# Editing a nanobody against an acyl-ACP thioesterase domain

The starting design was a 124-residue nanobody, modelled with its CDR loops resting against a strand and two loops of a bacterial acyl-ACP thioesterase N-terminal hotdog domain-containing protein.

Target: MERFEKKILVCKDDLDDLQHVNNVRYVQWIQDISKEHWQNVAPKEMKTGILWVVKNHNIDYASSAVLGDTILIKTHIAATKGAISVRCVEMYNNKTNQLLVRSHTEWCLLNALTLKPIRISEAIKEVFVSK

Starting nanobody: QVQLVESGGGSVQAGGSLRLSCAASGSISSSTLMAWFRQAPGKGREGVAVIFNGLPIYDAVKGRFTISQDNAKNTLYLQMNSLKPEDTAMYYCAAVPLGWMIMYDAGGDNYKYWGQGTQVTVSS

Numbering runs sequentially along each chain and follows no antibody scheme. Every verdict on binding came from a computed assessment of a predicted structure, and nothing was measured.

In CDR2, I57 shared a backbone hydrogen bond with target G49 and packed against target L51, while Y58 lay against target G49 and L113. CDR3 residue L98 also met target L51. Binder L33, V96, M101, N110 and Y111 gathered around target L115, the last two also hydrogen-bonding to the backbone of its loop. Each step was compared with its parent, the best design so far.

## Step 1

L55E/I57V/G108D was predicted to be damaging. In the parent, binder L55 had no stable contact and binder G108 only grazed target K116. The edits added two acids and shortened the side chain against target L51, but no reliable pose emerged to show which mattered.

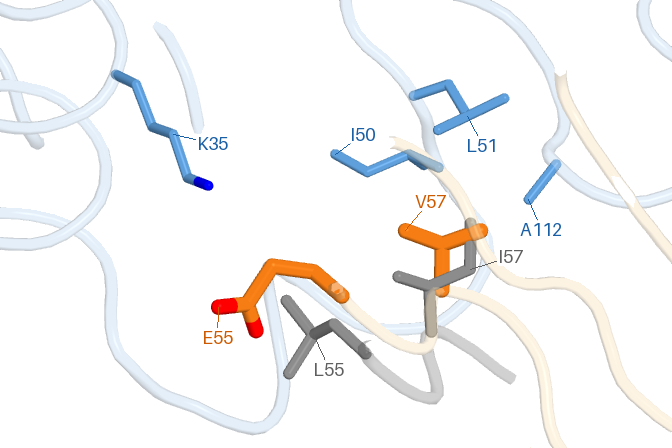
I57V and L55E near target K35, I50, L51 and A112, with old side chains gray, new ones orange and target residues blue. These views use one predicted model apiece and draw its polar contacts as dashes; the text counts only contacts that most of the models share.

## Step 2

I57F/I102G/N110Q was predicted to be severely damaging, and the binder could not be placed with confidence. Binder N110 had hydrogen-bonded to the backbone of target T114 and L115, a geometry that the longer glutamine may not reproduce. A bulkier residue 57 and a more flexible CDR3 could also have contributed.

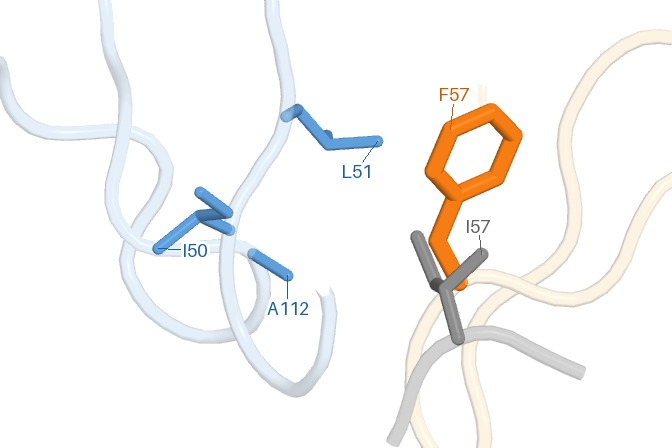
I57F beside target I50, L51 and A112.

## Step 3

The prediction for I57V/L98I/G107S was damaging, with no dependable pose. Binder I57 and L98 had both packed against target L51, so reshaping them together may have loosened that hydrophobic contact. Binder G107 had made no steady contact.

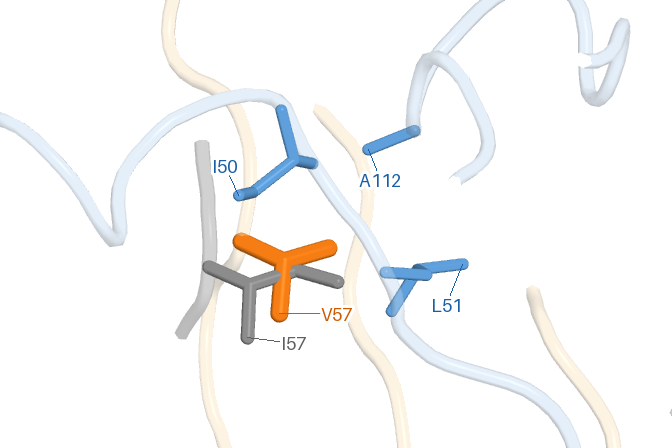
I57V with target I50, L51 and A112.

## Step 4

I57Y/M101L/G108Q was also predicted to be damaging. It put a large ring beside target L51, replaced the flexible methionine against target L115 with a branched side chain, and removed a CDR3 glycine. The placement was too uncertain to separate these effects.

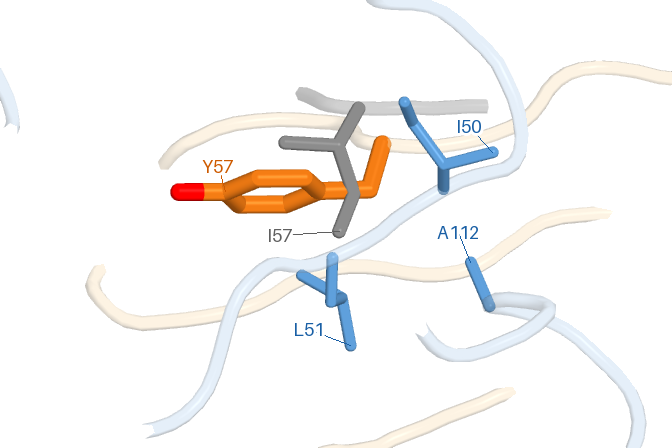
I57Y near target I50, L51 and A112.

## Step 5

For V50T/Y58K/Y111V, the predicted effect was severely damaging. Both tyrosines had packed against target L113, and Y111 had also hydrogen-bonded to the backbone of target A112. Lysine and valine offer less hydrophobic surface, a plausible cost, although no trustworthy pose was available to confirm it.

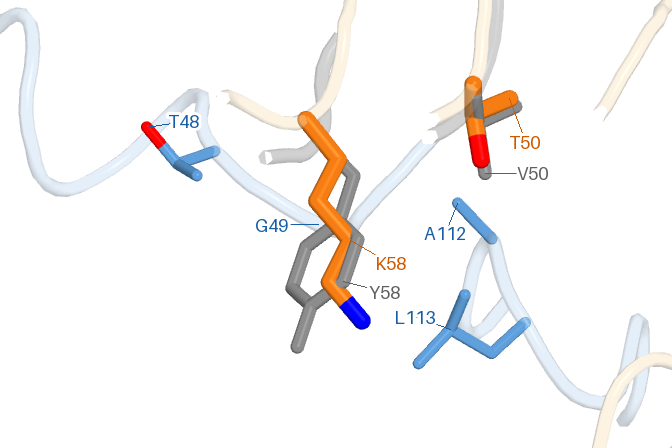
Y58K and V50T, laid onto the parent's pose, with target T48, G49, A112 and L113.

## Step 6

I57L/Y58P/L98F was predicted to be strongly damaging and left the binding mode unresolved. Proline removed the ring against target G49 and L113 and may have distorted the backbone beside the G49 hydrogen bond. Both side chains on target L51 changed shape too.

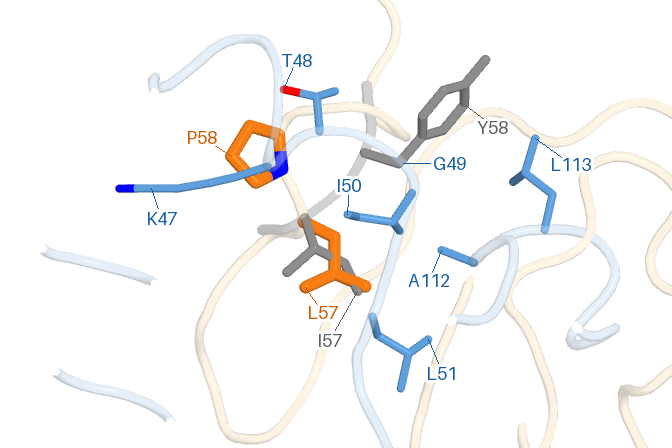
I57L and Y58P, laid onto the parent's pose, beside target residues K47 to L51, A112 and L113.

## Step 7

V50M/I57L/Y111F came out as severely damaging in the prediction. Phenylalanine lacks the hydroxyl with which Y111 presumably bonded to the target A112 backbone, and methionine added length where binder V50 had skimmed target A112 and L113. Without a credible pose, neither explanation could be checked.

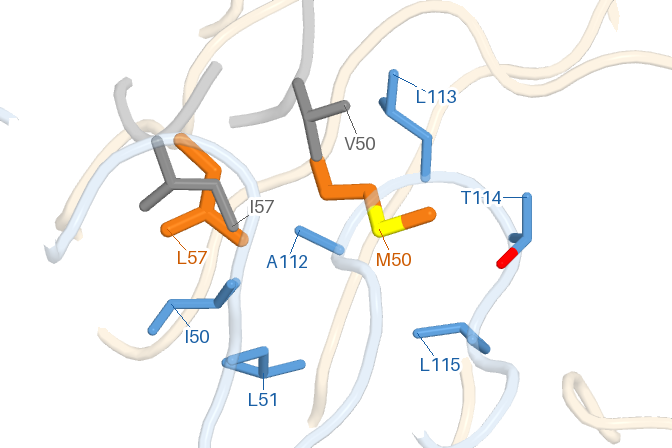
I57L and V50M with target I50, L51 and residues A112 to L115.

## Step 8

A strongly damaging effect was predicted for Y58I/L98F/N110L. Leucine resembles asparagine in size but has no side-chain group to hydrogen-bond with the backbone of target T114 and L115. Side chains against target L113 and L51 also changed, and no convincing pose remained.

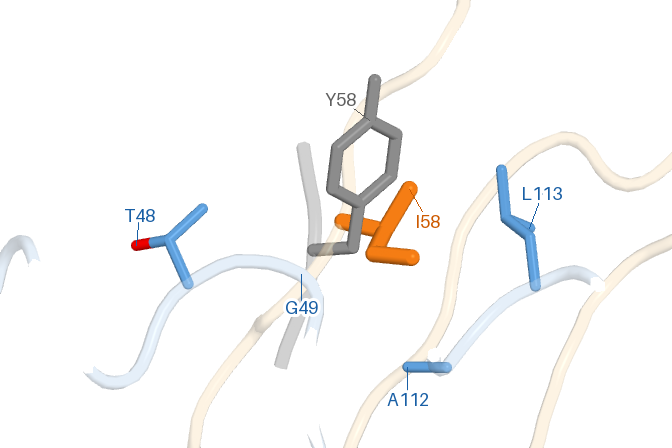
Y58I beside target T48, G49, A112 and L113.

## Step 9

I57E/Y58L/G107L was predicted to be severely damaging, again without a reliable placement. Glutamate brought charge to a position that had packed against hydrophobic target L51, which may have been costly. The accompanying edits removed a contacting ring and a CDR3 glycine.

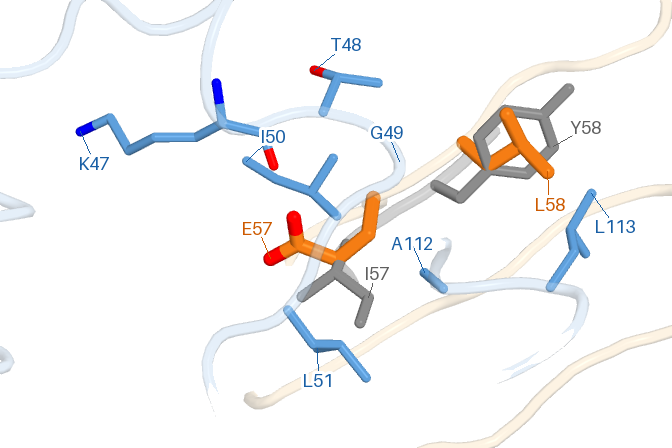
I57E and Y58L near target residues K47 to L51, A112 and L113.

## Step 10

L33A/M34F/I57V was predicted to be tolerated, with essentially no net change. Binder A33 lost the contact with target L115 and F34 made none, while V57 preserved both the bond to target G49 and the packing on target L51. The pose shifted, bringing binder V50 against target A112 and binder F52 against target L51 and V53, perhaps in compensation. The parent was retained.

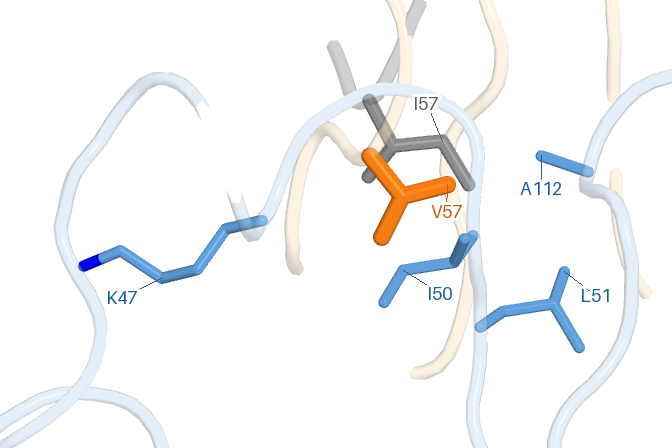
I57V among target K47, I50, L51 and A112.

## Step 11

The prediction marked I57H/Y58N/L98I as strongly damaging. Two CDR2 residues that had covered target L51 and L113 became more polar, which probably suited those leucines poorly. The model did not settle on a pose.

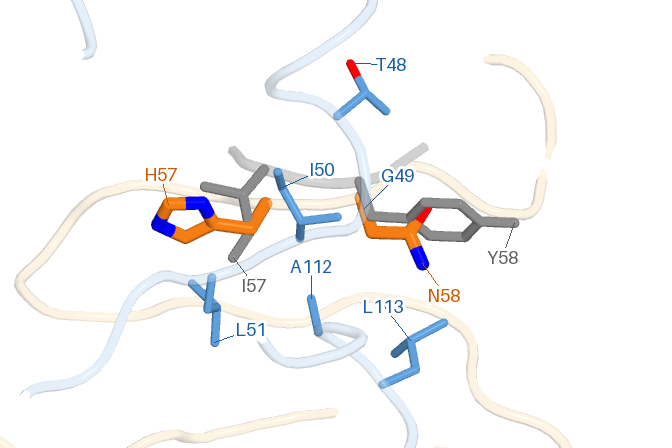
I57H and Y58N with target residues T48 to L51, A112 and L113.

## Step 12

Y58S/I102F/Y111H was likewise predicted to be severely damaging, with an uncertain placement. Both tyrosines against target L113 gave way to smaller polar residues, possibly leaving it uncovered. Binder I102, which had only brushed target V53 and V54, became bulkier.

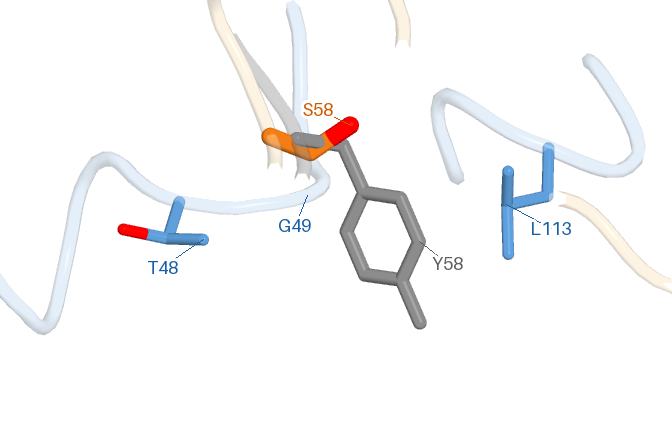
Y58S, laid onto the parent's pose, beside target T48, G49 and L113.

## Step 13

L55E/W100P/Y111W was predicted to be advantageous and became the new parent. Binder W111 still packed against target L115 but hydrogen-bonded to the backbone of target L113 instead of A112. Tryptophan pairs a broad hydrophobic face with an NH donor, which plausibly suits a loop offering both leucines and backbone carbonyls.

Binder P100 lightly touched target V54, where W100 had made no stable contact, and may have stiffened CDR3. Binder E55 remained out of contact. Elsewhere, binder I57 reached target A112, L98 reached target V53 and the A106 backbone bonded to target K116, while Y58 left target G49. No single edit could be credited.

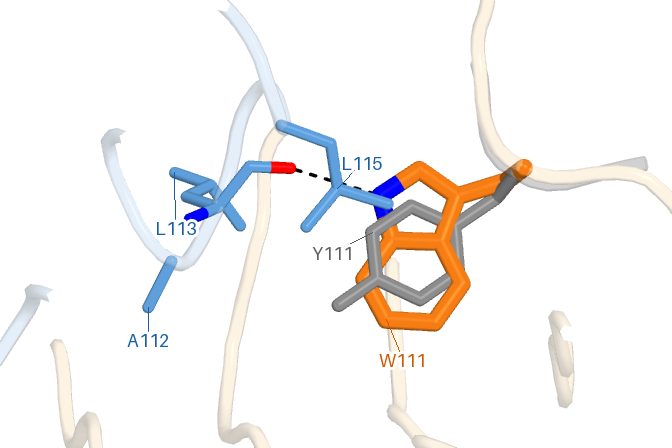
Y111W with target A112, L113 and L115.

## Step 14

Against this parent, L33F/P100L/Y104L was predicted to be severely damaging. Binder L33 had bridged target L51 and L115, and Y104 had rested on target L110. Resizing both while removing the proline may have upset the fit, but the pose was too doubtful to tell.

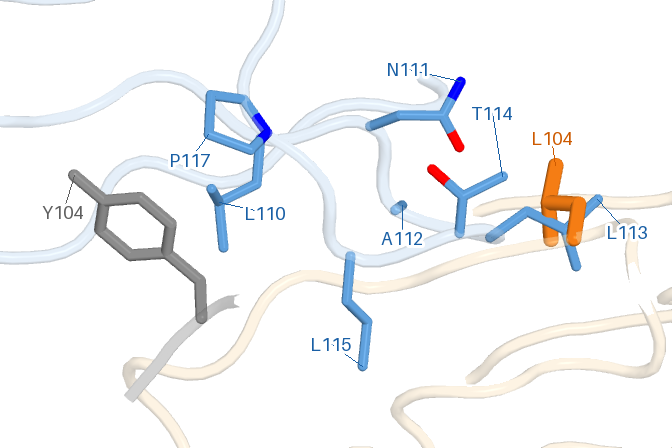
Y104L, laid onto the parent's pose, near target residues L110 to L115 and P117.

## Step 15

V50I/Y58L/Y104G was predicted to be damaging. Binder I50 turned a glancing contact into packing on target A112 and L113, L58 still met target L113, and M103 gained target C108. However, G104 lost target L110 and I57 lost target A112. Those losses, or added flexibility from glycine, may have outweighed the gains.

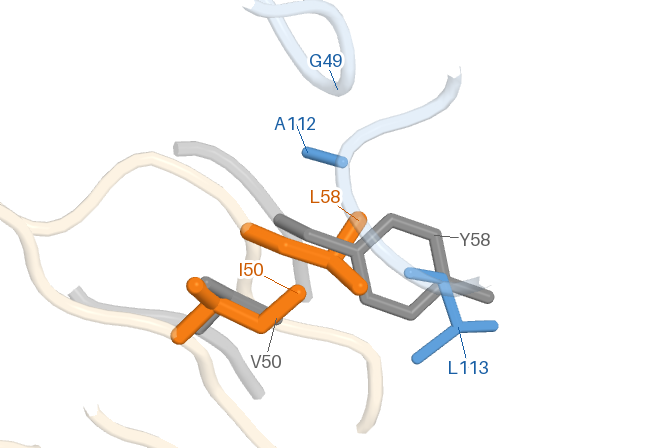
V50I and Y58L beside target G49, A112 and L113.

## Step 16

The prediction for I57V/I102L/M103I was advantageous, and this variant became the parent. Neither binder I102 nor M103 had held a steady contact. Now L102 packed against target L110, and I103 against target V53, K55 and C108. These branched hydrophobic side chains appeared well suited to the strand surface, including the lysine's aliphatic stem.

Binder V57 kept its contacts with target G49 and L51 but gave up A112. Binder Y104 moved from target L110 to K55, and the backbone of binder G108 bonded to target K116. Broader strand coverage was a likely source of the gain, though no edit was tested alone.

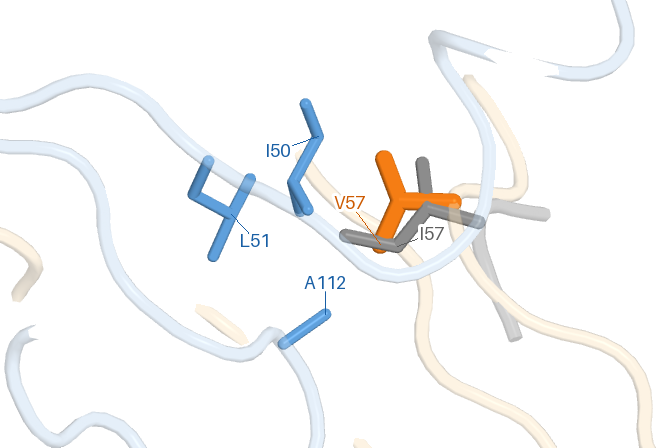
I57V next to target I50, L51 and A112.

## Step 17

L98W/N110I/W111N was predicted to be strongly damaging and yielded no dependable pose. It removed the amide that had bonded to the target L115 backbone and the large ring that had covered that leucine. Tryptophan at binder position 98 may also have crowded target V53.

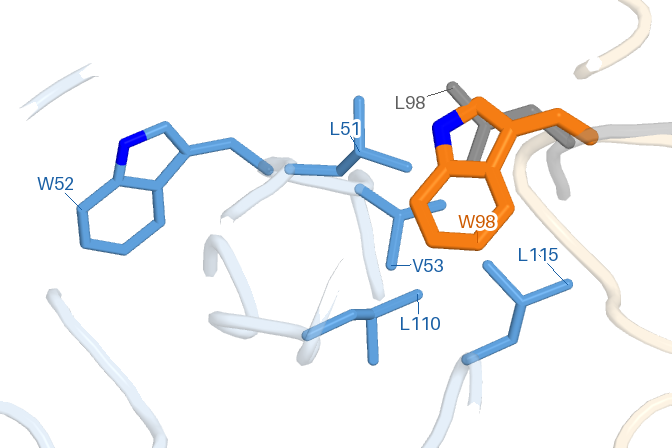
L98W, laid onto the parent's pose, with target L51, W52, V53, L110 and L115.

## Step 18

For P100T/Y104F/A106R, the prediction was severely damaging. Binder F104 kept target K55 and added P117, R106 retained the backbone bond to target K116, M101 gained target L115 and I103 gained target P117. Yet T100 lost the proline's light contacts, L102 left target L110, and I103 left target V53 and K55. Losing the proline may have let CDR3 slip off the strands, and arginine near target lysines may have added repulsion.

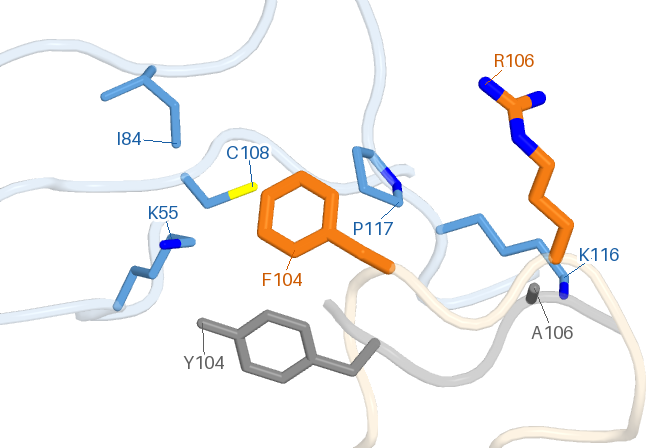
Y104F and A106R with target K55, I84, C108, K116 and P117.

## What the predictions favor

The best design came from step 16 and carried L55E/I57V/W100P/I102L/M103I/Y111W. It was predicted to be highly advantageous relative to the start, although confidence in its interface was only moderate.

Final nanobody: QVQLVESGGGSVQAGGSLRLSCAASGSISSSTLMAWFRQAPGKGREGVAVIFNGEPVYDAVKGRFTISQDNAKNTLYLQMNSLKPEDTAMYYCAAVPLGPMLIYDAGGDNWKYWGQGTQVTVSS

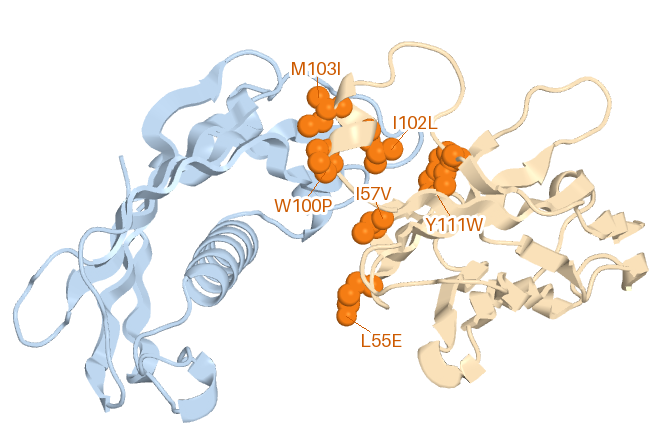
The final complex, with the target pale blue, the binder pale orange and side chains that differ from the start as orange spheres.

The predictions favored a binder that gripped the target's A112 to K116 loop while covering the neighboring strands. On the loop, binder N110 and W111 combined packing against target L115 with hydrogen bonds to the target backbone, suggesting a short amide at 110 and an aromatic donor at 111. Binder Y58 covered target L113, and the backbones of binder A106 and G108 bonded to target K116.

On the strands, the favored residues were mostly aliphatic: binder L33 between target L51 and L115, L98 on target V53, L102 on target L110, and I103 across target V53, K55 and C108, supported by Y104 and possibly shaped by P100. Binder position 57 suited valine or isoleucine, which packed against target L51 while its backbone bonded to target G49.

Because edits always came in groups, the cautions remain inferences. The predictions disfavored variants with polar or aromatic residues at binder position 57, replacements of Y58, L98 or N110, smaller residues at 111, or loss of P100 or the CDR3 glycines at 107 and 108.